Scientist: The site on the nitrogen fixation protein NifU mixes acidic, basic and nonpolar side chains across helices, strands and loops. A binder has to cover the greasy parts without leaving buried charges unpaired. How does a nanobody manage that?

The target is: MSAAVDARQAGRRVEEVLDRLAATGEREACAAAEELVRVLMDFYGAGLARIVGRLGEESLRPLLEDELVASLLALHDLNPEDVQTRIARALAAADEPVEVLGFDGTSGVLRLRTENAGTGCGCAGTGAGQAVEDSLACFAPEVTRVEREPAAAPQPALLQISRRPPTPAQVP

The starting nanobody is: EVQLVESGGGLVQPGRSLTLSCAASGFSIFLKTMGWYRQAPGKQRELVAAIRNERTNYADSVKGRFTISRDNAKNSIYLQMNSLRPEDTALYYCAASRLFGPIEYWGQGTQVTVSS

A model of the two together, with the target as the first chain:
């Protein structure tokens, strides 16, 4: 039964309610609803913090692989893993084959190589490629933008000349 | 209906300050991650600052100079830009993300030009 509910759907439902209230123009009701949501989130967040604080690393690790649990922990700033690990989990949870080219923690830009180079800016709220962005929103919200490079980038003729380890690795 | 409207851009001298505003209508910013992005000519759009609840995040290039804030009662976010430099010249966009999702809405942008 509750297995059909995920973090993105639950979040959308909450946002839809708040948006309906905002559309009424009733400022006091909007403020009260926002206060209610904040107080409940603080209450549940405190409970989650105590649970996480009492779990050992071995017990916590499989929970961090669960998208719903990871989303709740990220929402409350309670996920103990570094952002690189959380990106790896997000990409593993998405069904799209991608290669990580790099993550700039300064800008929040994650660069990926994929065959679906159409959704890197997050401008579209549809279709293919959103699985990665949706998963990142749950596991690694520090990622603010995904930039995609096509797999057909000019690696080909130049790289086929040599089967050596990556050339930069030879220098330093 | 659903709109993000930026304002406050303009031409300013290096070292001066400017405040950008972004007013949202048709939705509540309360649970959203709101952000300021910028795009200079010939460059890719980049994050400047983001805010969710009380948590903020800044690009290193603007840390200590720019401050993002929000006013839920006015359904608006702001970007205070101090010690402006020529490299801050860009079109600045407001953006809103779903609680657990990608950027859903973009504004039209407001131009900031920093020059002598």
């Amino acid at each position: 039964m509750s297995a059909a509910v995920d973090a993105r759907q639950a979040g959308r439902r909450v946002e839809e309610v708040l948006d309906r209230l905002a559309a009424t123009g009733e400022r006091e009701a909007c403020a009260a609803a926002e206060e209610l949501v904040r107080v409940l989130m603080d209450f549940y967040g405190a409970g989650l913090a105590r649970i996480v604080g009492r779990l050992g690393e071995e017990s916590l690790r499989p929970l961090l692989e669960d998208e719903l649990v990871a989303s709740l922990l990220a929402l409350h700033d309670l996920n103990p893993e570094d952002v690189q690990t959380r990106i790896a989990r997000a990409l593993a949870a998405a069904d799209e084959p991608v290669e990580v080219l790099g993550f700039d923690g300064t800008s929040g830009v994650l660069r990926l190589r994929t065959e679906n180079a159409g959704t890197g800016c997050g401008c579209a709220g549809t279709g293919a490629g959103q699985a990665v962005e949706d998963s990142l929103a749950c596991f690694a919200p520090e990622v603010t933008r995904v930039e995609r490079e096509p797999a057909a980038a000019p690696q080909p003729a130049l790289l086929q000349i040599s089967r050596r380890p990556p050339t930069p690795a030879q220098v330093p | 209906e659903v709109q993000l409207v930026e304002s406050g851009g303009g031409l300013v001298q290096p070292g001066r300050s400017l405040t950008l505003s972004c007013a949202a209508s048709g939705f509540s910013i309360f649970l959203k991650t709101m952000g300021w992005y910028r795009q200079a000519p010939g460059k890719q759009r980049e994050l400047v600052a983001a805010i969710r609840n009380e948590r903020t995040n800044y690009a290193d290039s603007v840390k200590g100079r720019f401050t993002i804030s929000r006013d839920n009662a006015k359904n608006s976010i702001y970007l205070q830009m101090n010690s402006l430099r020529p490299e801050d010249t860009a079109l600045y966009y407001c953006a809103a993300s779903r609680l657990f999702g990608p950027i859903e809405y973009w504004g039209q942008g407001t131009q900031v030009t920093v020059s002598s």

Colleague: The structures and the effect of every mutation are inferred from computational predictions, not measured. Numbering is sequential along each chain, with no antibody scheme. Each mutant is built on the best design so far, the reference, and compared with it.

Scientist: The binder's S97, in CDR3, only grazes target E15. How should S97K rank for binding?

Colleague: It is predicted above the starting design and becomes the reference. K97 rests against target P141, so the benefit may come from its longer reach; no salt bridge appears.

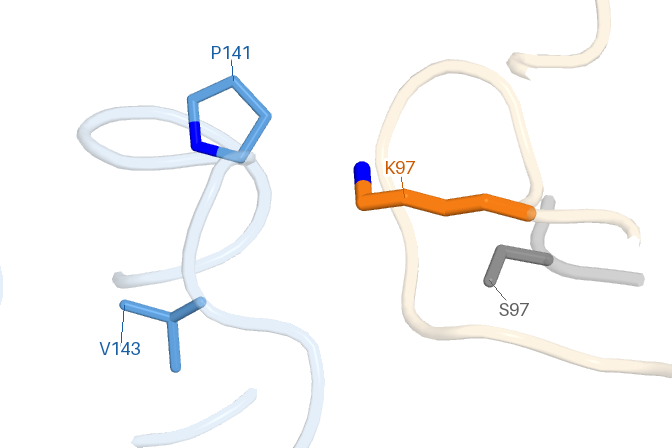
S97K beside target P141 and V143, with the old side chain gray, the new one orange and target residues blue. Each close-up shows one of several predicted models, with close polar atoms joined by dashes; only those that persist from model to model count as bonds in the text.

Scientist: K32 in CDR1 forms a salt bridge with target E15. How does K32D look?

Colleague: Poor; predicted binding deteriorates, and K32 stays. The aspartate puts a negative charge near E15, probably turning attraction into repulsion.

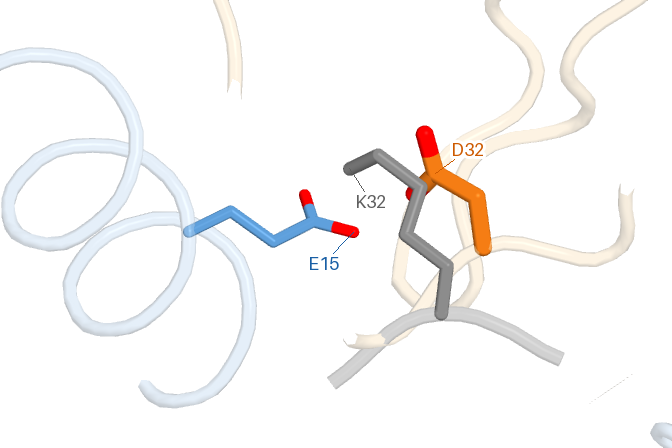
K32D beside target E15.

Scientist: S28 in CDR1 touches target L18 and has a backbone hydrogen bond with D19 and another hydrogen bond with E34. Good or bad for binding: S28D?

Colleague: Very bad, by prediction. The binder shifts, and D28 merely brushes target R27. A carboxylate between two target acids is a likely cause.

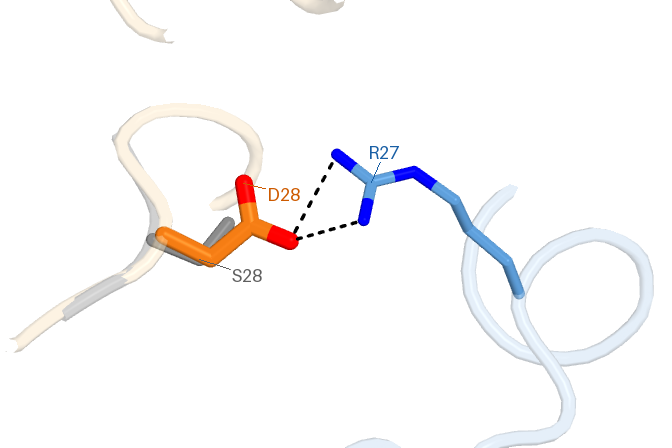
S28D near target R27, with the old binder laid onto the new pose.

Scientist: L99 in CDR3 lightly contacts target G11, E15 and L75. Does L99M weaken or strengthen binding?

Colleague: Neither; modelled binding is steady, so L99 stays. Methionine settles against G11 and L75, with a backbone hydrogen bond to E15, but the closer contact brings no evident gain.

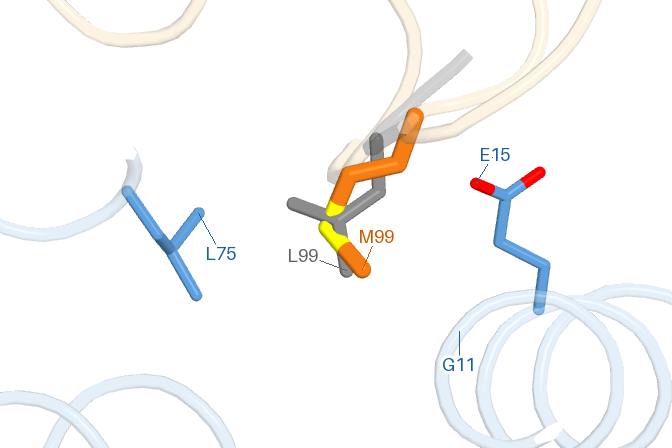
L99M among target G11, E15 and L75.

Scientist: R55 in CDR2 salt-bridges target D77 and hydrogen-bonds to the backbone of H76. Where does R55L rank?

Colleague: Level with the reference in the prediction, and it is not kept. Leucine still lies against D77, which suggests those polar bonds contribute little overall.

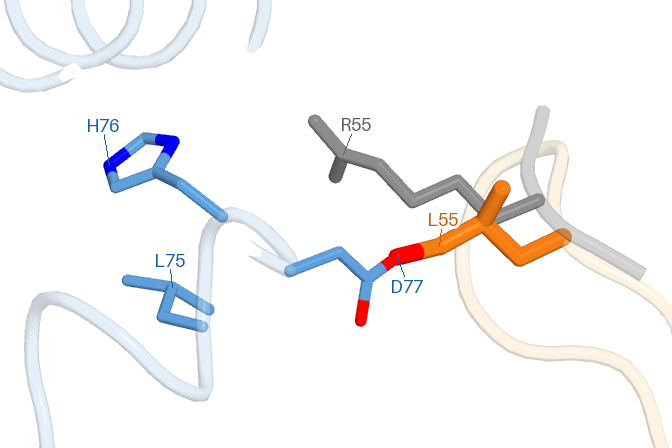
R55L beside target L75, H76 and D77.

Scientist: F100 in CDR3 sits against target A7, R8, S71 and L75. What is the outlook for F100T?

Colleague: Very poor; computed binding deteriorates sharply. The binder repositions, and threonine meets target D134 and A137 instead. It is probably too small to fill the ring's place.

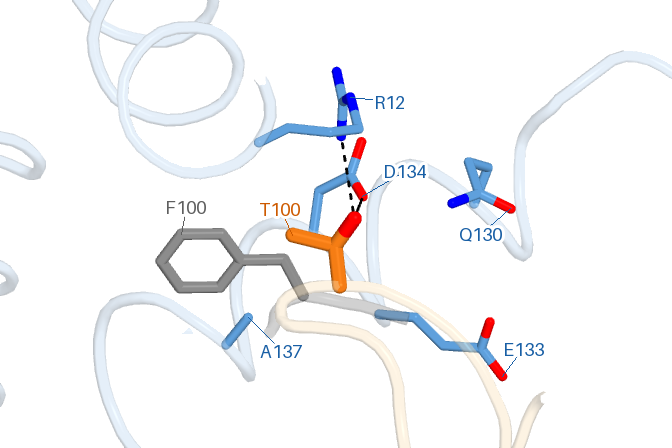
F100T near target R12, D134 and A137, with the old binder laid onto the new pose.

Scientist: F30 in CDR1 nestles among target L18, E34, V37 and R38. Is F30K good or bad?

Colleague: Bad, by a large predicted margin. No reliable bound arrangement emerges, so there are no new contacts to describe. Presumably a flexible, charged chain cannot replace a ring against L18 and V37.

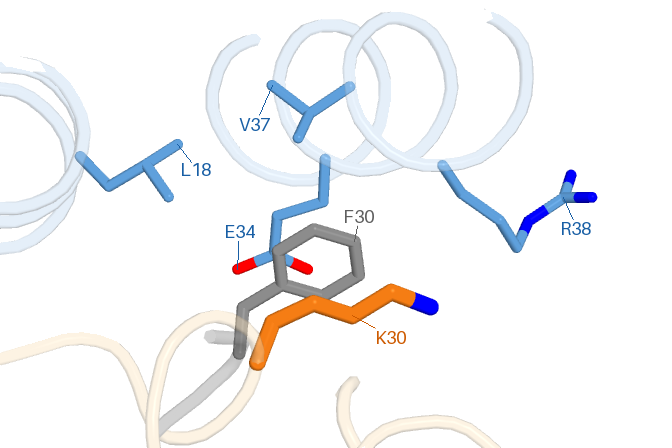
F30K laid onto the earlier design's pose, with target L18, E34, V37 and R38.

Scientist: Back to F100 and its patch around target A7 and R8. Does F100H strengthen or weaken binding?

Colleague: It weakens predicted binding. Histidine touches target R8, G11 and A137, while binder K97 loses target P141. A smaller, more polar ring may cover this surface less well.

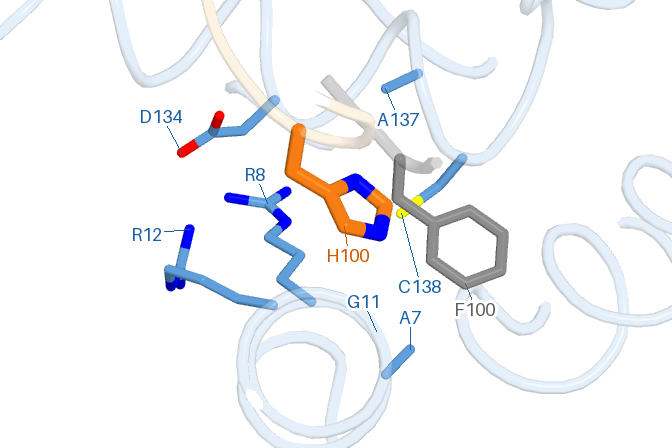
F100H among target A7, R8, G11 and A137.

Scientist: And where does F30W rank, replacing the ring that contacts target L18, E34, V37 and R38?

Colleague: Below the reference, as modelled. Tryptophan touches the same four residues, so the contacts do not explain the drop. Its bulk may be awkward here.

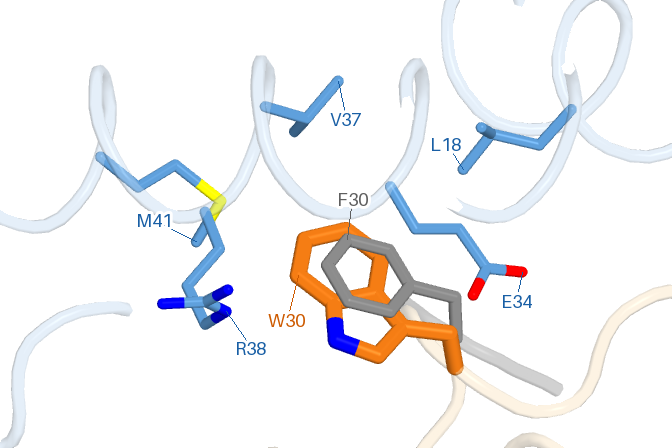
F30W among target L18, E34, V37 and R38.

Scientist: In CDR2, N53 skims target R38 and D42, while R55 bonds with target H76 and D77. How does N53F+R55K look?

Colleague: Promising: predicted binding improves, and both join S97K in the reference. In a shifted pose, F53 lies against target M41 and L75, and K55 keeps the D77 salt bridge. Covering that nonpolar pair plausibly helps, but neither mutation appears alone, so the credit cannot be divided.

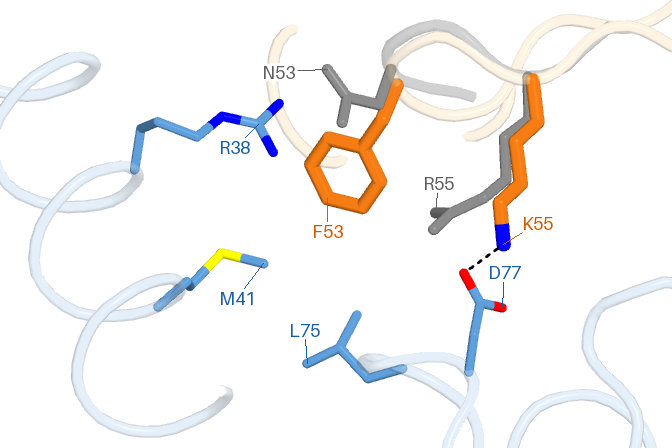
N53F+R55K with target R38, M41, L75 and D77, the old binder laid onto the new pose.

Scientist: Binder K32 now lies along target E15 as well as pairing with its charge. Good or bad: K32R?

Colleague: Good, the prediction says, and it is carried forward. R32 stays against E15 and salt-bridges target D19, while binder R98 gains a bridge to E15. Giving each acid a partner is the likely advantage.

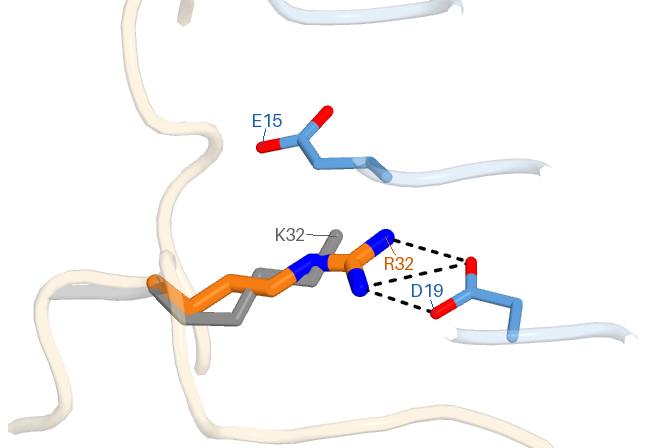
K32R beside target E15 and D19.

Scientist: That R98, in CDR3, contacts target R12 besides bridging to E15. Does R98S weaken or strengthen binding?

Colleague: It is expected to weaken it. Serine hydrogen-bonds to E15, but the salt bridge is gone and binder E104 now sits near that acid. The positive charge seems useful here.

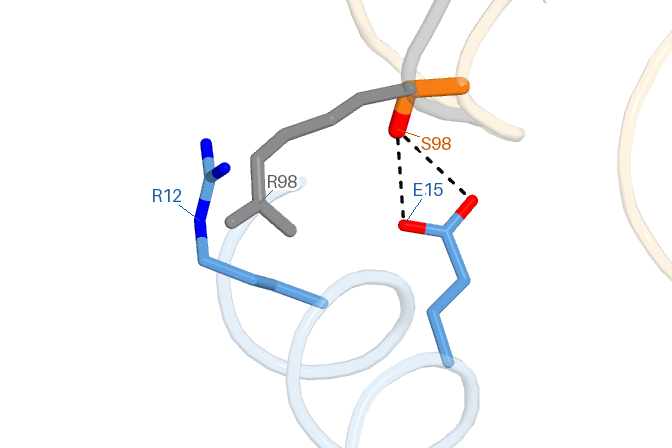
R98S beside target R12 and E15.

Scientist: F27 in CDR1 leans on target D19. How should F27N rank?

Colleague: Below the reference in predicted binding. Asparagine scarcely reaches target D19 and A22, probably giving up the surface that the ring covers.

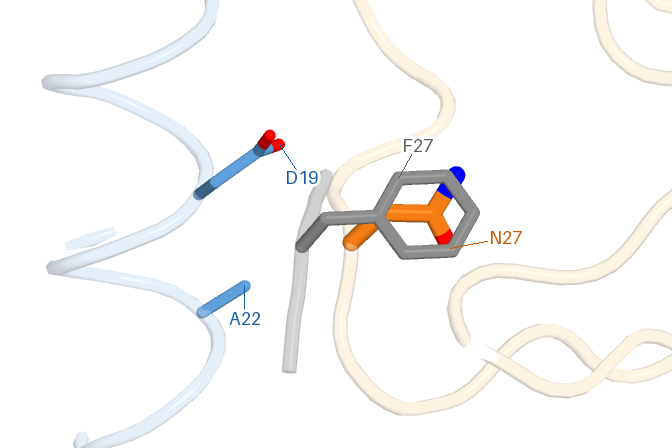
F27N near target D19 and A22.

Scientist: L31 in CDR1 fits against target V14, E15 and L18. How does L31I look?

Colleague: Unremarkable, with computed binding about unchanged, so L31 stays. The pose moves, yet isoleucine keeps all three contacts. Either aliphatic shape apparently serves.

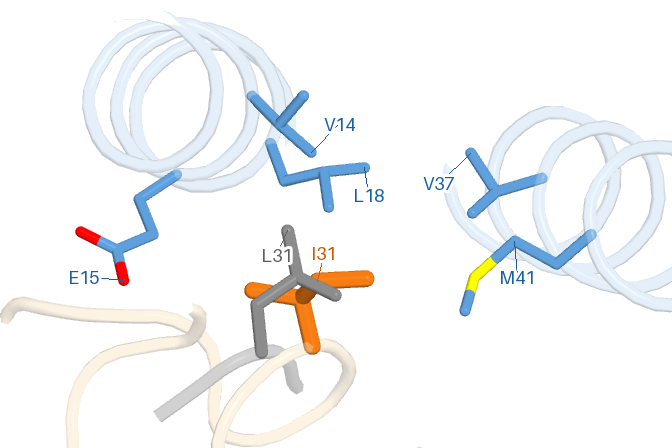
L31I among target V14, E15 and L18.

Scientist: N57 in CDR2 hydrogen-bonds to target T144 and the backbone of S107. Is N57S good or bad?

Colleague: Bad for predicted binding. Serine finds no lasting contact, and binder Y58 loses its backbone hydrogen bond with target T106. The shorter side chain probably cannot span the gap.

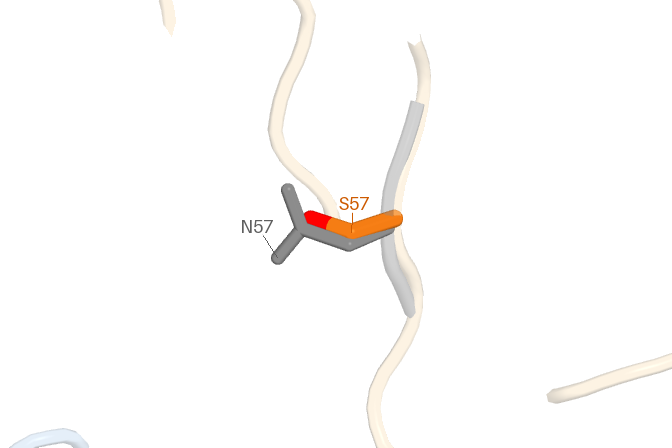
N57S with the old binder laid onto the new pose and no target residue close enough to draw.

Scientist: R52 in CDR2 rests on target P141. Is binding stronger or weaker with R52L?

Colleague: Weaker, as modelled. Leucine only brushes target L75, and binder N57 lets go of target S107. Arginine's length may help seat this loop.

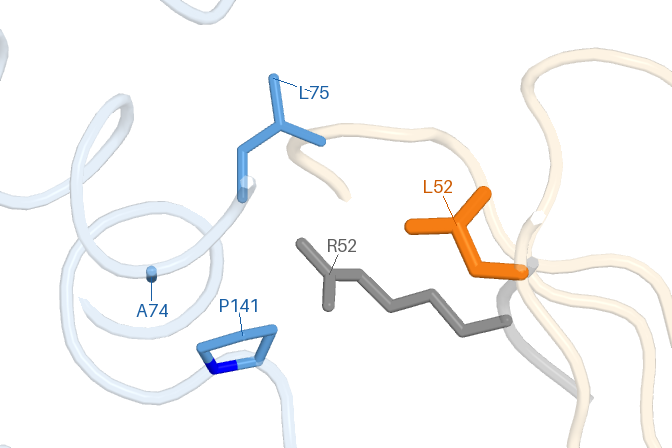
R52L near target A74, L75 and P141.

Scientist: Binder R32 touches target E15 and pairs with D19. Where does R32L rank?

Colleague: It is predicted below the reference. Leucine keeps the E15 contact but cannot form a salt bridge. Together with K32D and K32R, that points to a need for positive charge.

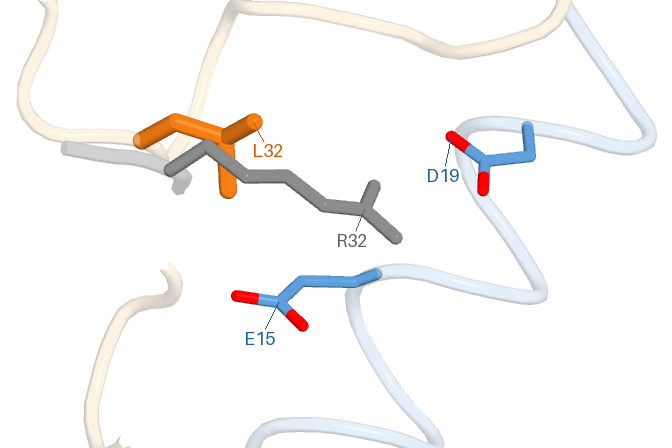
R32L beside target E15 and D19.

Scientist: Binder F100 now contacts target A7, R8, G11, S71 and C138. How does F100Y look?

Colleague: Promising: modelled binding improves, making this the reference. Tyrosine keeps the same neighbours, and binder R52 gains a hydrogen bond to the backbone of target P141. Retaining the six-membered ring likely preserves the fit, though the local contacts do not explain the gain.

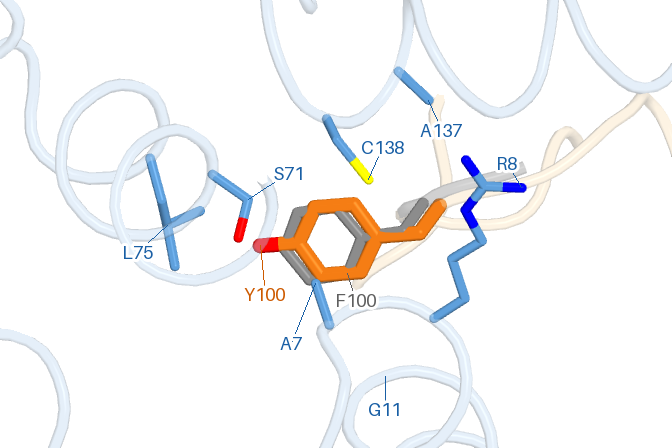
F100Y among target A7, R8, G11, S71 and C138.

Scientist: Which design comes out best overall?

Colleague: The one carrying K32R+N53F+R55K+S97K+F100Y, predicted to bind far better than the start.

Its sequence is: EVQLVESGGGLVQPGRSLTLSCAASGFSIFLRTMGWYRQAPGKQRELVAAIRFEKTNYADSVKGRFTISRDNAKNSIYLQMNSLRPEDTALYYCAAKRLYGPIEYWGQGTQVTVSS

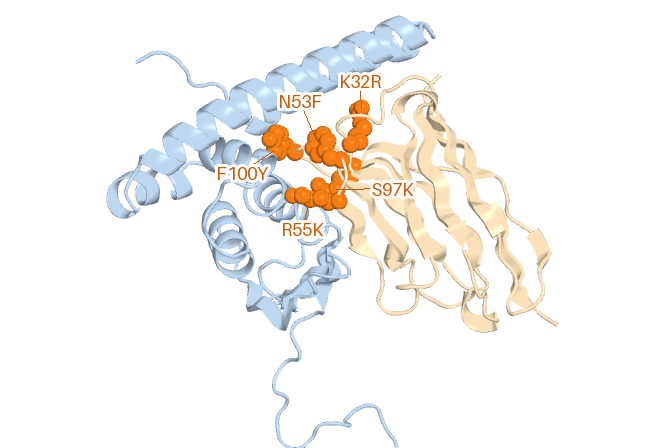
The whole final complex, with the target pale blue, the binder pale orange and side chains that differ from the start as orange spheres.

Scientist: So what does this target want from a binder?

Colleague: The predictions favor two aromatic anchors: phenylalanine at binder position 30, against target L18 and V37, and tyrosine, ahead of phenylalanine, at 100, against target A7, R8 and G11. They favor arginines at binder positions 32 and 98 to pair with target D19 and E15, and a small, neutral serine at 28.

Around that core, they support keeping the binder's F27 for coverage, R52 and K97 for reach, N57 for hydrogen bonds, and F53 and K55 as a pair. Positions 31, 55 and 99 each tolerate the nonpolar replacement tried.

They argue most strongly against an acid at 28, lysine at 30 and threonine at 100. They also disfavor tryptophan at 30, histidine at 100, smaller side chains at 27, 52 and 57, and removing the positive charges that face the target's acids.